The target is a DUF3795 domain-containing protein: MTTEYPIKKYPTVACCGLDCGLCPMYYTKGPSKCPGCCGPNFINKHPSCSIITCCVKKSNFETCAECSEFPCSKINKWDKYDSFISHKVSLSNLEIIKEEGIEQFLTQQKRRIELLELMLEEFNEGRSKSFFCIATALLPIDDLEKGLKESKRQIKEEKIDAKDLKAKSKVLKDNLTKLANFKSIELKLKRK

The starting design is a 64-residue minibinder: MFAKVKKALEAARQYAKDNGHDDSLEIVENLLDVLDDDDDSINEARFYIRLLYGKYGVDFLAEI

Here is the predicted structure of the unmutated complex.
């Protein structure tokens, strides 16, 4: 239908717990940019979603963490396969929101977004957006900061040109991959 | 419809390559990777390819 969704207060976190603020579609330039879950003009930027209908339209919640039935069967089945961003942490994101409040969740998410934006600005050769989005969603913040710090040190030591985005991207992706492997974290979307 | 959507995505991939649309190319390659012969997957792919290229006057959207 053409009726717009109610606008959520914090579109960077979805009703279902997805990190919309770390999604490649959120960082797309131009008219195809996603505004985040129930952000401005969301109905024209994202396919329809039954979780939004239940959570926002019917219940007037910000996320499913506010629901007395959480975690319900809809939420438990939601993470079967990924589209653009991983569902792996969606339930744990909602559990953090339930236990510690959405402001505490948003504080840590804001740091992840800051790190992602720096990676996209300084390390993206044009084809690494999905990788950096997945890494910032799935790695602990301490590991993201460690990987970035080591990459900057290595770039300086090896005198890699600041404009050589291909070389810079490879350094950062290799360091984040090493940290992910050490923690047994797979930096991949779940495919059918 | 599956075959038609797959063909449209393959054309969009080549169009994005030819025109240097790096963001759209990454999105289209992801859509091809996840596309499956079921209504939900097909409708998702149709939504995004039109979002990316609906205003470009391209012919590969005509049958989807």

The binder's second and third helices lie against a site made of target loops and helical segments. It includes nonpolar M25, P47 and F84, and positively charged K45, R127, K129, R191 and K192. Every structure and every change in binding here is predicted, not measured. Each mutant is built on the reference, the best design so far, and compared with it. Swaps always name binder residues.

## K17E/D23Q

Is K17E/D23Q predicted to be a stronger or weaker binder than the starting design? Stronger, and it becomes the reference. In helix 2, binder D23 forms a salt bridge with target K129, whereas Q23 rests against target T28 and hydrogen-bonds to the backbone of target K29. Binder E26 also gains contact with target R127. Position 17, in helix 1, makes no lasting contact either way. The longer, neutral glutamine may fit better, but the two swaps share the credit.

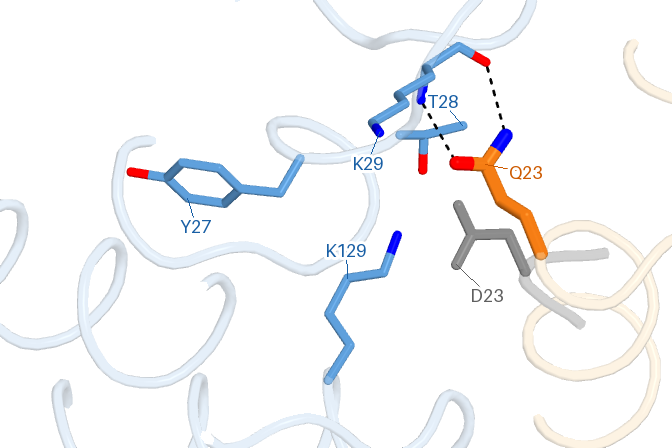
D23Q near target Y27, T28, K29 and K129, with the old side chain gray, the new one orange and target residues blue. Throughout, dashed lines are the polar contacts of just the one model drawn; only those that persist from model to model count as bonds in the text.

## R50K

For someone deciding whether to order R50K, is it expected to bind better or worse than the reference? Much worse. Neither side chain at this helix 3 position holds a contact with the target. Binder E44 loses its hydrogen bond to target S83, but that hardly explains so large a drop.

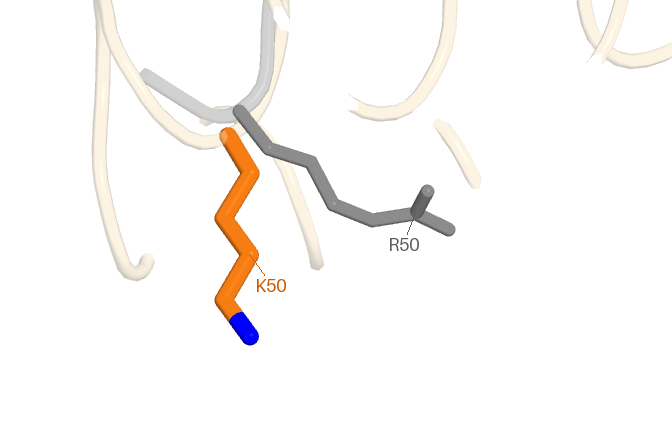
R50K, with no target residue close enough to draw.

## D38E

What is the expected binding outcome of D38E? Probably much diminished binding. Binder D38 sits in a loop and forms a salt bridge with target K192, while the mutant cannot be placed reliably on the target. The charge is unchanged, so the loop may depend on aspartate's shorter side chain.

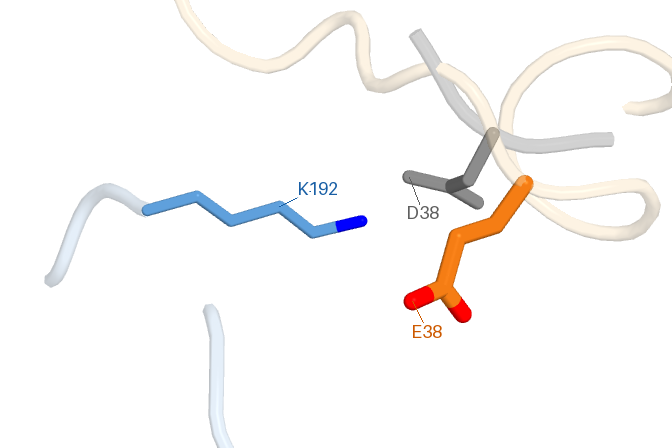
D38E beside target K192.

## L51H/L52F

What does L51H/L52F do to the modelled interaction? It loosens it greatly. In helix 3, binder L51 lies against target S32 and K45, and binder L52 only grazes S32. The mutant's position is too uncertain to read new contacts. Rigid rings may fit poorly where the leucines sit, though either swap could be responsible.

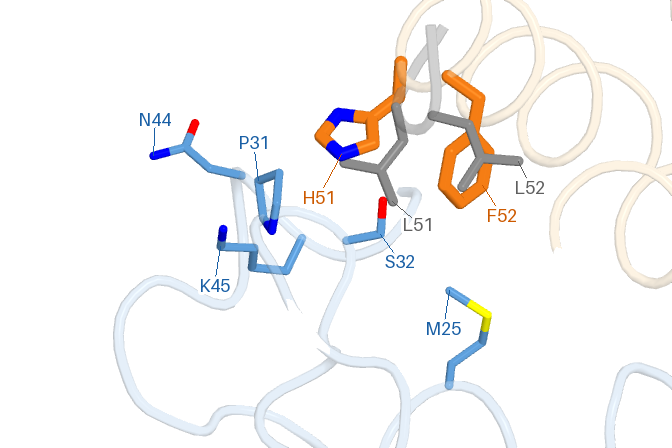
L51H/L52F with target M25, P31, S32, N44 and K45.

## V34M

Is predicted binding tighter or looser after V34M? Tighter, so this mutant is the new reference. Binder V34, in helix 2, touches only target R191, while methionine also reaches target S83 and F84. Binder Q23 gains a hydrogen bond to target K129.

There are losses too: binder N30 and E44 give up their hydrogen bonds to target S83, and binder D33 its salt bridge with target R191. The wider packing of a long, flexible, nonpolar side chain seems to outweigh them.

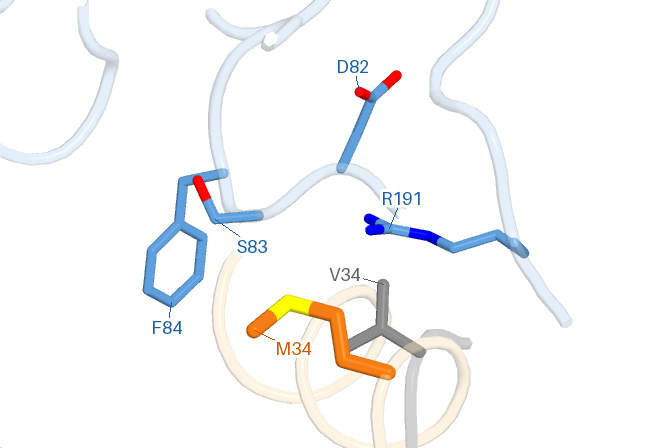
V34M among target D82, S83, F84 and R191.

## E29D/N30D

Is computed binding enhanced by E29D/N30D? No, it is essentially unaltered, and the reference stays. Shortening binder E29 removes its salt bridge with target R127. Binder D30 still touches target F84 but lacks the hydrogen bond N30 makes to target R191, and binder Q23 loses its bond to target K129. These polar links appear to add little here.

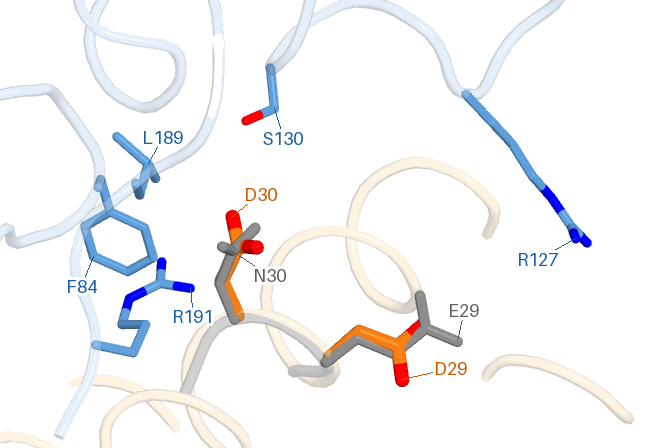
E29D/N30D with target F84, R127, S130, L189 and R191.

## D22K

Is D22K a stronger or weaker binder in the prediction? Neither, it is about on par with the reference and is not kept. Binder D22, in helix 2, just brushes target G126 and R127, and lysine makes no persistent contact. The hydrogen bonds from binder Q23 to target K129 and binder N30 to target R191 also go. Reversing the charge may cost little because the aspartate is so lightly engaged in this reference.

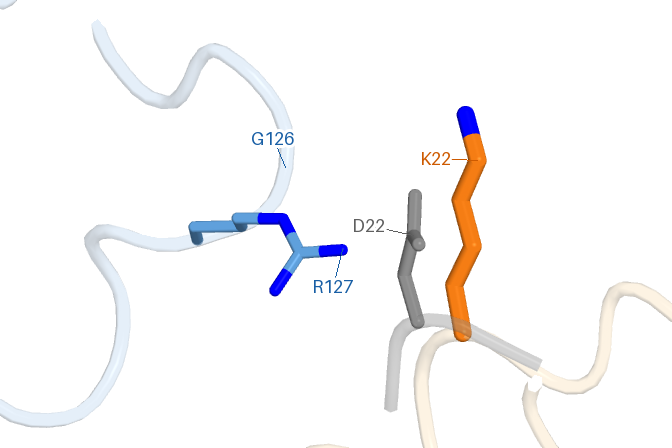
D22K near target G126 and R127.

## L31A/Y48P

If L31A/Y48P were ordered, should we expect better or worse binding? Far worse. Binder L31 leans on target F84, and binder Y48 covers target M25, P47 and F84. The mutant has no trustworthy docked arrangement. Both swaps strip bulk from this nonpolar patch, and proline probably disrupts helix 3, but their effects cannot be separated.

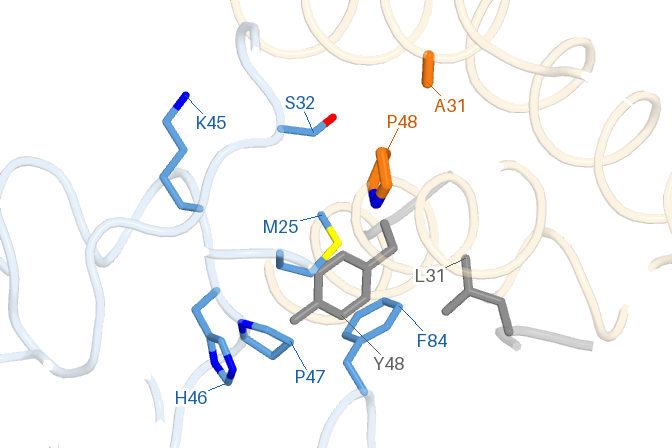
L31A/Y48P with target M25, S32, K45, H46, P47 and F84.

## Q23D/M34I

What outcome is expected from Q23D/M34I? Probably diminished binding. Binder D23 keeps the hydrogen bond to the target K29 backbone and forms a salt bridge with target K129, but loses glutamine's contact with target T28. Binder I34 touches target S83, F84 and R191, just as methionine does. The lost T28 contact is a plausible cause, although branched isoleucine could also fit less well.

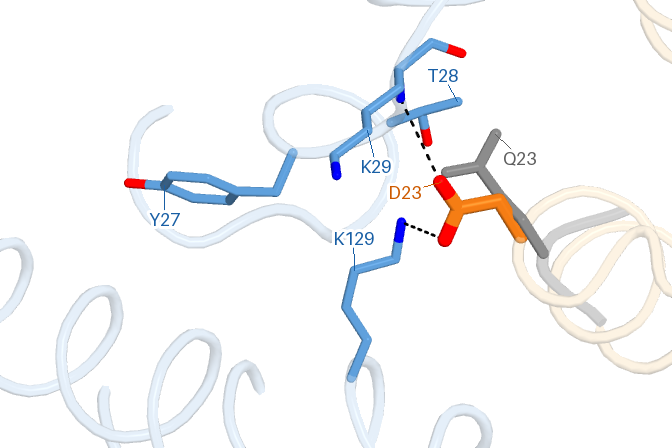
Q23D with target Y27, T28, K29 and K129.

## E29Q

What does E29Q do to the predicted interaction? Nothing notable; it holds, and the reference is retained. Neutral glutamine gives up the salt bridge between binder E29 and target R127. This single swap suggests the bridge is dispensable, perhaps because water competes well for exposed charges.

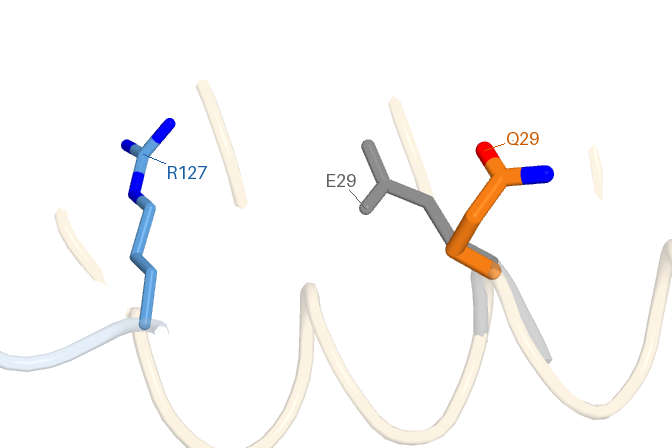
E29Q beside target R127.

## Q23N

Tighter or looser modelled binding after Q23N? Looser. Binder N23 still hydrogen-bonds to target K129 but no longer engages target T28 or the backbone of target K29. Asparagine carries the same amide on a chain one carbon shorter, so reach appears to matter. That agrees with aspartate also missing T28.

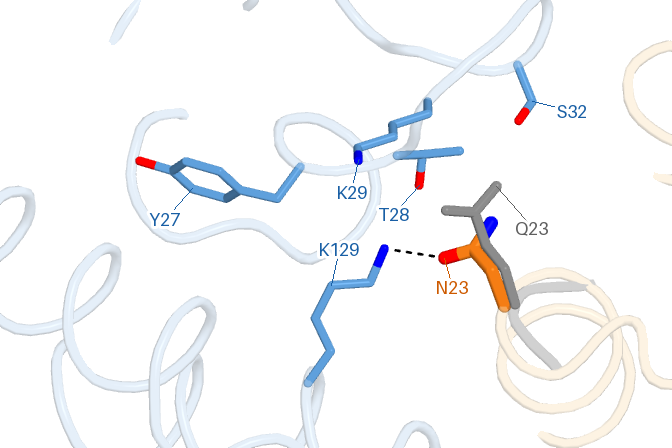
Q23N with target Y27, T28, K29, S32 and K129.

## E26R/E44D

Does E26R/E44D enhance predicted binding? No, it diminishes it sharply. Binder E26 nestles against target R127 and K129 and hydrogen-bonds to the backbone of target S130, while binder E44 only skims target P47. The mutant has no dependable placement. Arginine beside these positive target residues is the likelier problem, but E44D may contribute.

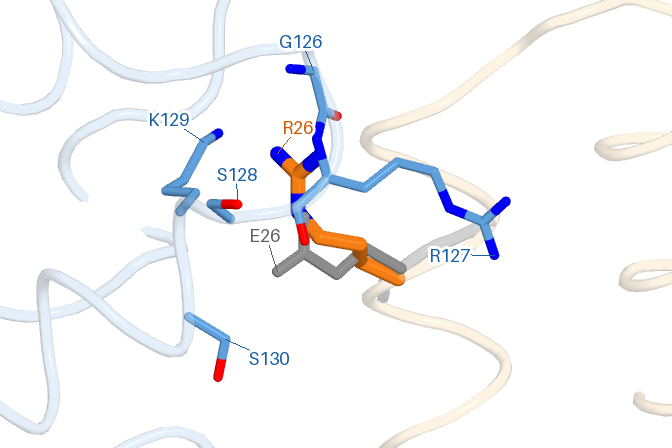
E26R, laid onto the earlier design's pose, with target G126, R127, S128, K129 and S130.

## L25A/D40E

Is L25A/D40E computed to bind more strongly or more weakly than the reference? More strongly, and both swaps are carried forward. Binder position 25 has only a glancing contact with target R127 before and after, and position 40, in helix 3, has no regular partner on the target.

The changes appear elsewhere. Binder E17 gains a salt bridge with target R127 and binder D22 settles against target G126, while binder N30 and D33 loosen their hold on target R191. The smaller alanine may let R127 approach helix 1, but neither swap is tested alone.

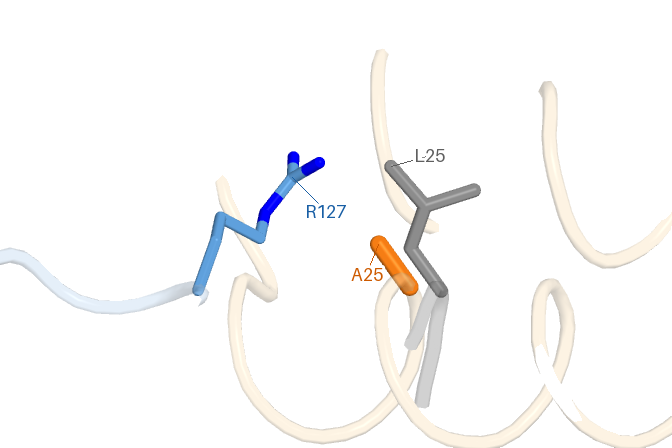
L25A beside target R127.

## N30D/R50K

Would an order for N30D/R50K bring better or worse predicted binding? Neither, it is about the same, and the reference stands. Binder position 30 touches target F84 with either side chain, and position 50 stays clear of the target. R50K alone fared much worse on an earlier reference, so its effect seems to depend on the surrounding sequence in a way the contacts do not reveal.

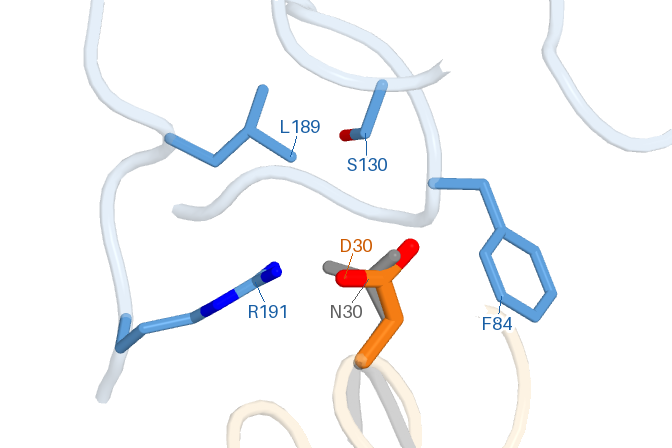
N30D with target F84, S130, L189 and R191.

## Q23D/M34I with A25 and E40

What is the expected outcome of Q23D/M34I on the current reference? Probably diminished binding, as before. Binder D23 forms a salt bridge with target K129 but loses target T28 and the K29 backbone. Binder I34 keeps target S83 and F84 but misses R191, and binder D22 stops pressing against target R127. Both new side chains are shorter, and either could account for the decline.

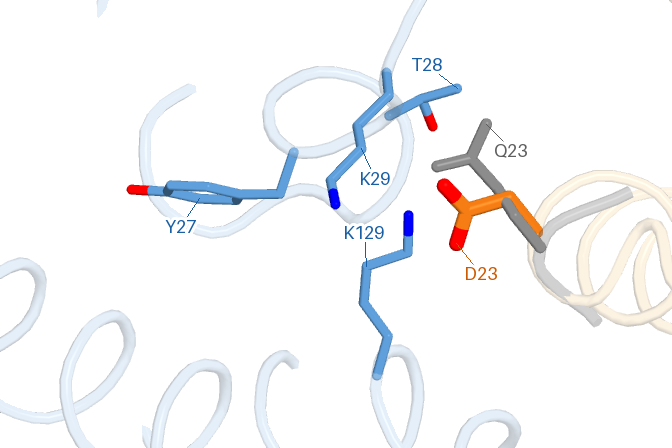
Q23D near target Y27, T28, K29 and K129.

## E17D/D33N

How does E17D/D33N affect the modelled interaction? It holds about steady, so the swaps are not adopted. Binder D17 preserves the salt bridge with target R127, and binder position 33 remains on the fringe of target R191. Binder L51 gains a backbone hydrogen bond to target S32, while binder M34 loses contact with R191. Either acidic side chain seems to serve at position 17.

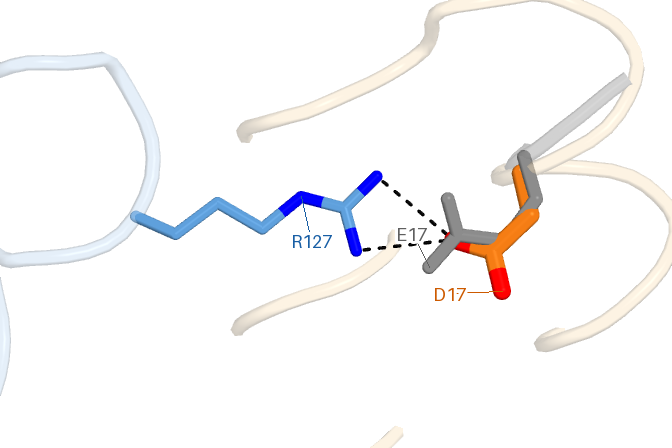
E17D beside target R127.

## E17K/L51I

Is binding predicted to be tighter or looser after E17K/L51I? Looser. Binder K17 loses the salt bridge with target R127, and binder D22 loses its contact with target G126 along with its packing and salt bridge with R127. Binder I51 keeps target S32 and K45 and adds P31. Lysine facing arginine is the more natural explanation, though the isoleucine cannot be cleared.

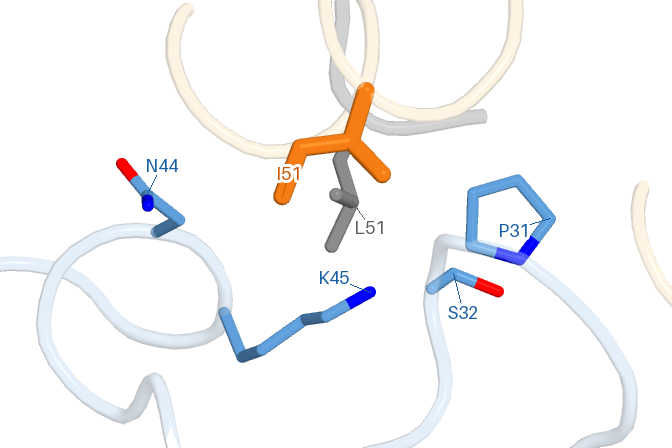
L51I with target P31, S32, N44 and K45.

## What the target wants

The best design overall carries K17E/D23Q/L25A/V34M/D40E: MFAKVKKALEAARQYAEDNGHDQSAEIVENLLDMLDDDDESINEARFYIRLLYGKYGVDFLAEI

It is predicted to bind far better than the starting design, with a confidently modelled interface.

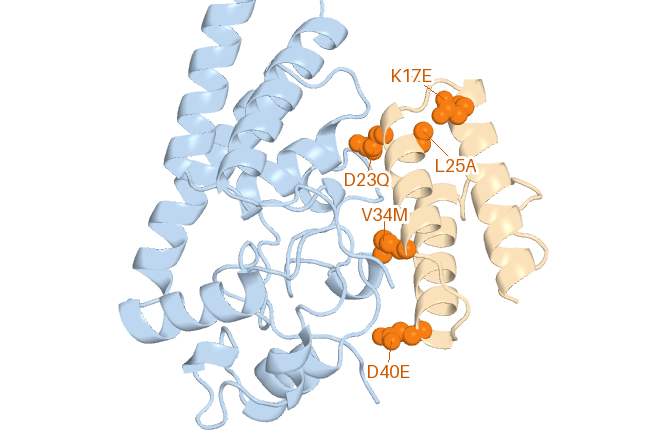
The final complex, with the target pale blue, the binder pale orange and side chains that differ from the start as orange spheres.

The predictions favor a nonpolar center. Binder I27, L31 and Y48 cover the patch around target F84, binder F47 lies on target K45, H46 and P47, and binder L51 meets target S32 and K45. Long, flexible methionine suits binder position 34, where it spans target S83, F84 and R191.

Around that center, they favor glutamine at binder position 23, long enough to reach target T28 and the K29 backbone. They also favor acidic side chains toward the target's positive residues: binder E17 or D17 for R127, E26 for R127 and K129, and specifically D38 for K192. Binder A25 and E40 are supported only as a pair, while positions 29, 30 and 33 tolerate the similar polar residues tried.

The predictions argue against shortening binder Q23 or lengthening D38. On the less direct evidence of double mutants, they also discourage positive charge at binder 17 or 26, loss of bulk at 31 and 48, proline in helix 3, and rings at 51 and 52. R50 is safest left alone, since lysine there gives mixed results.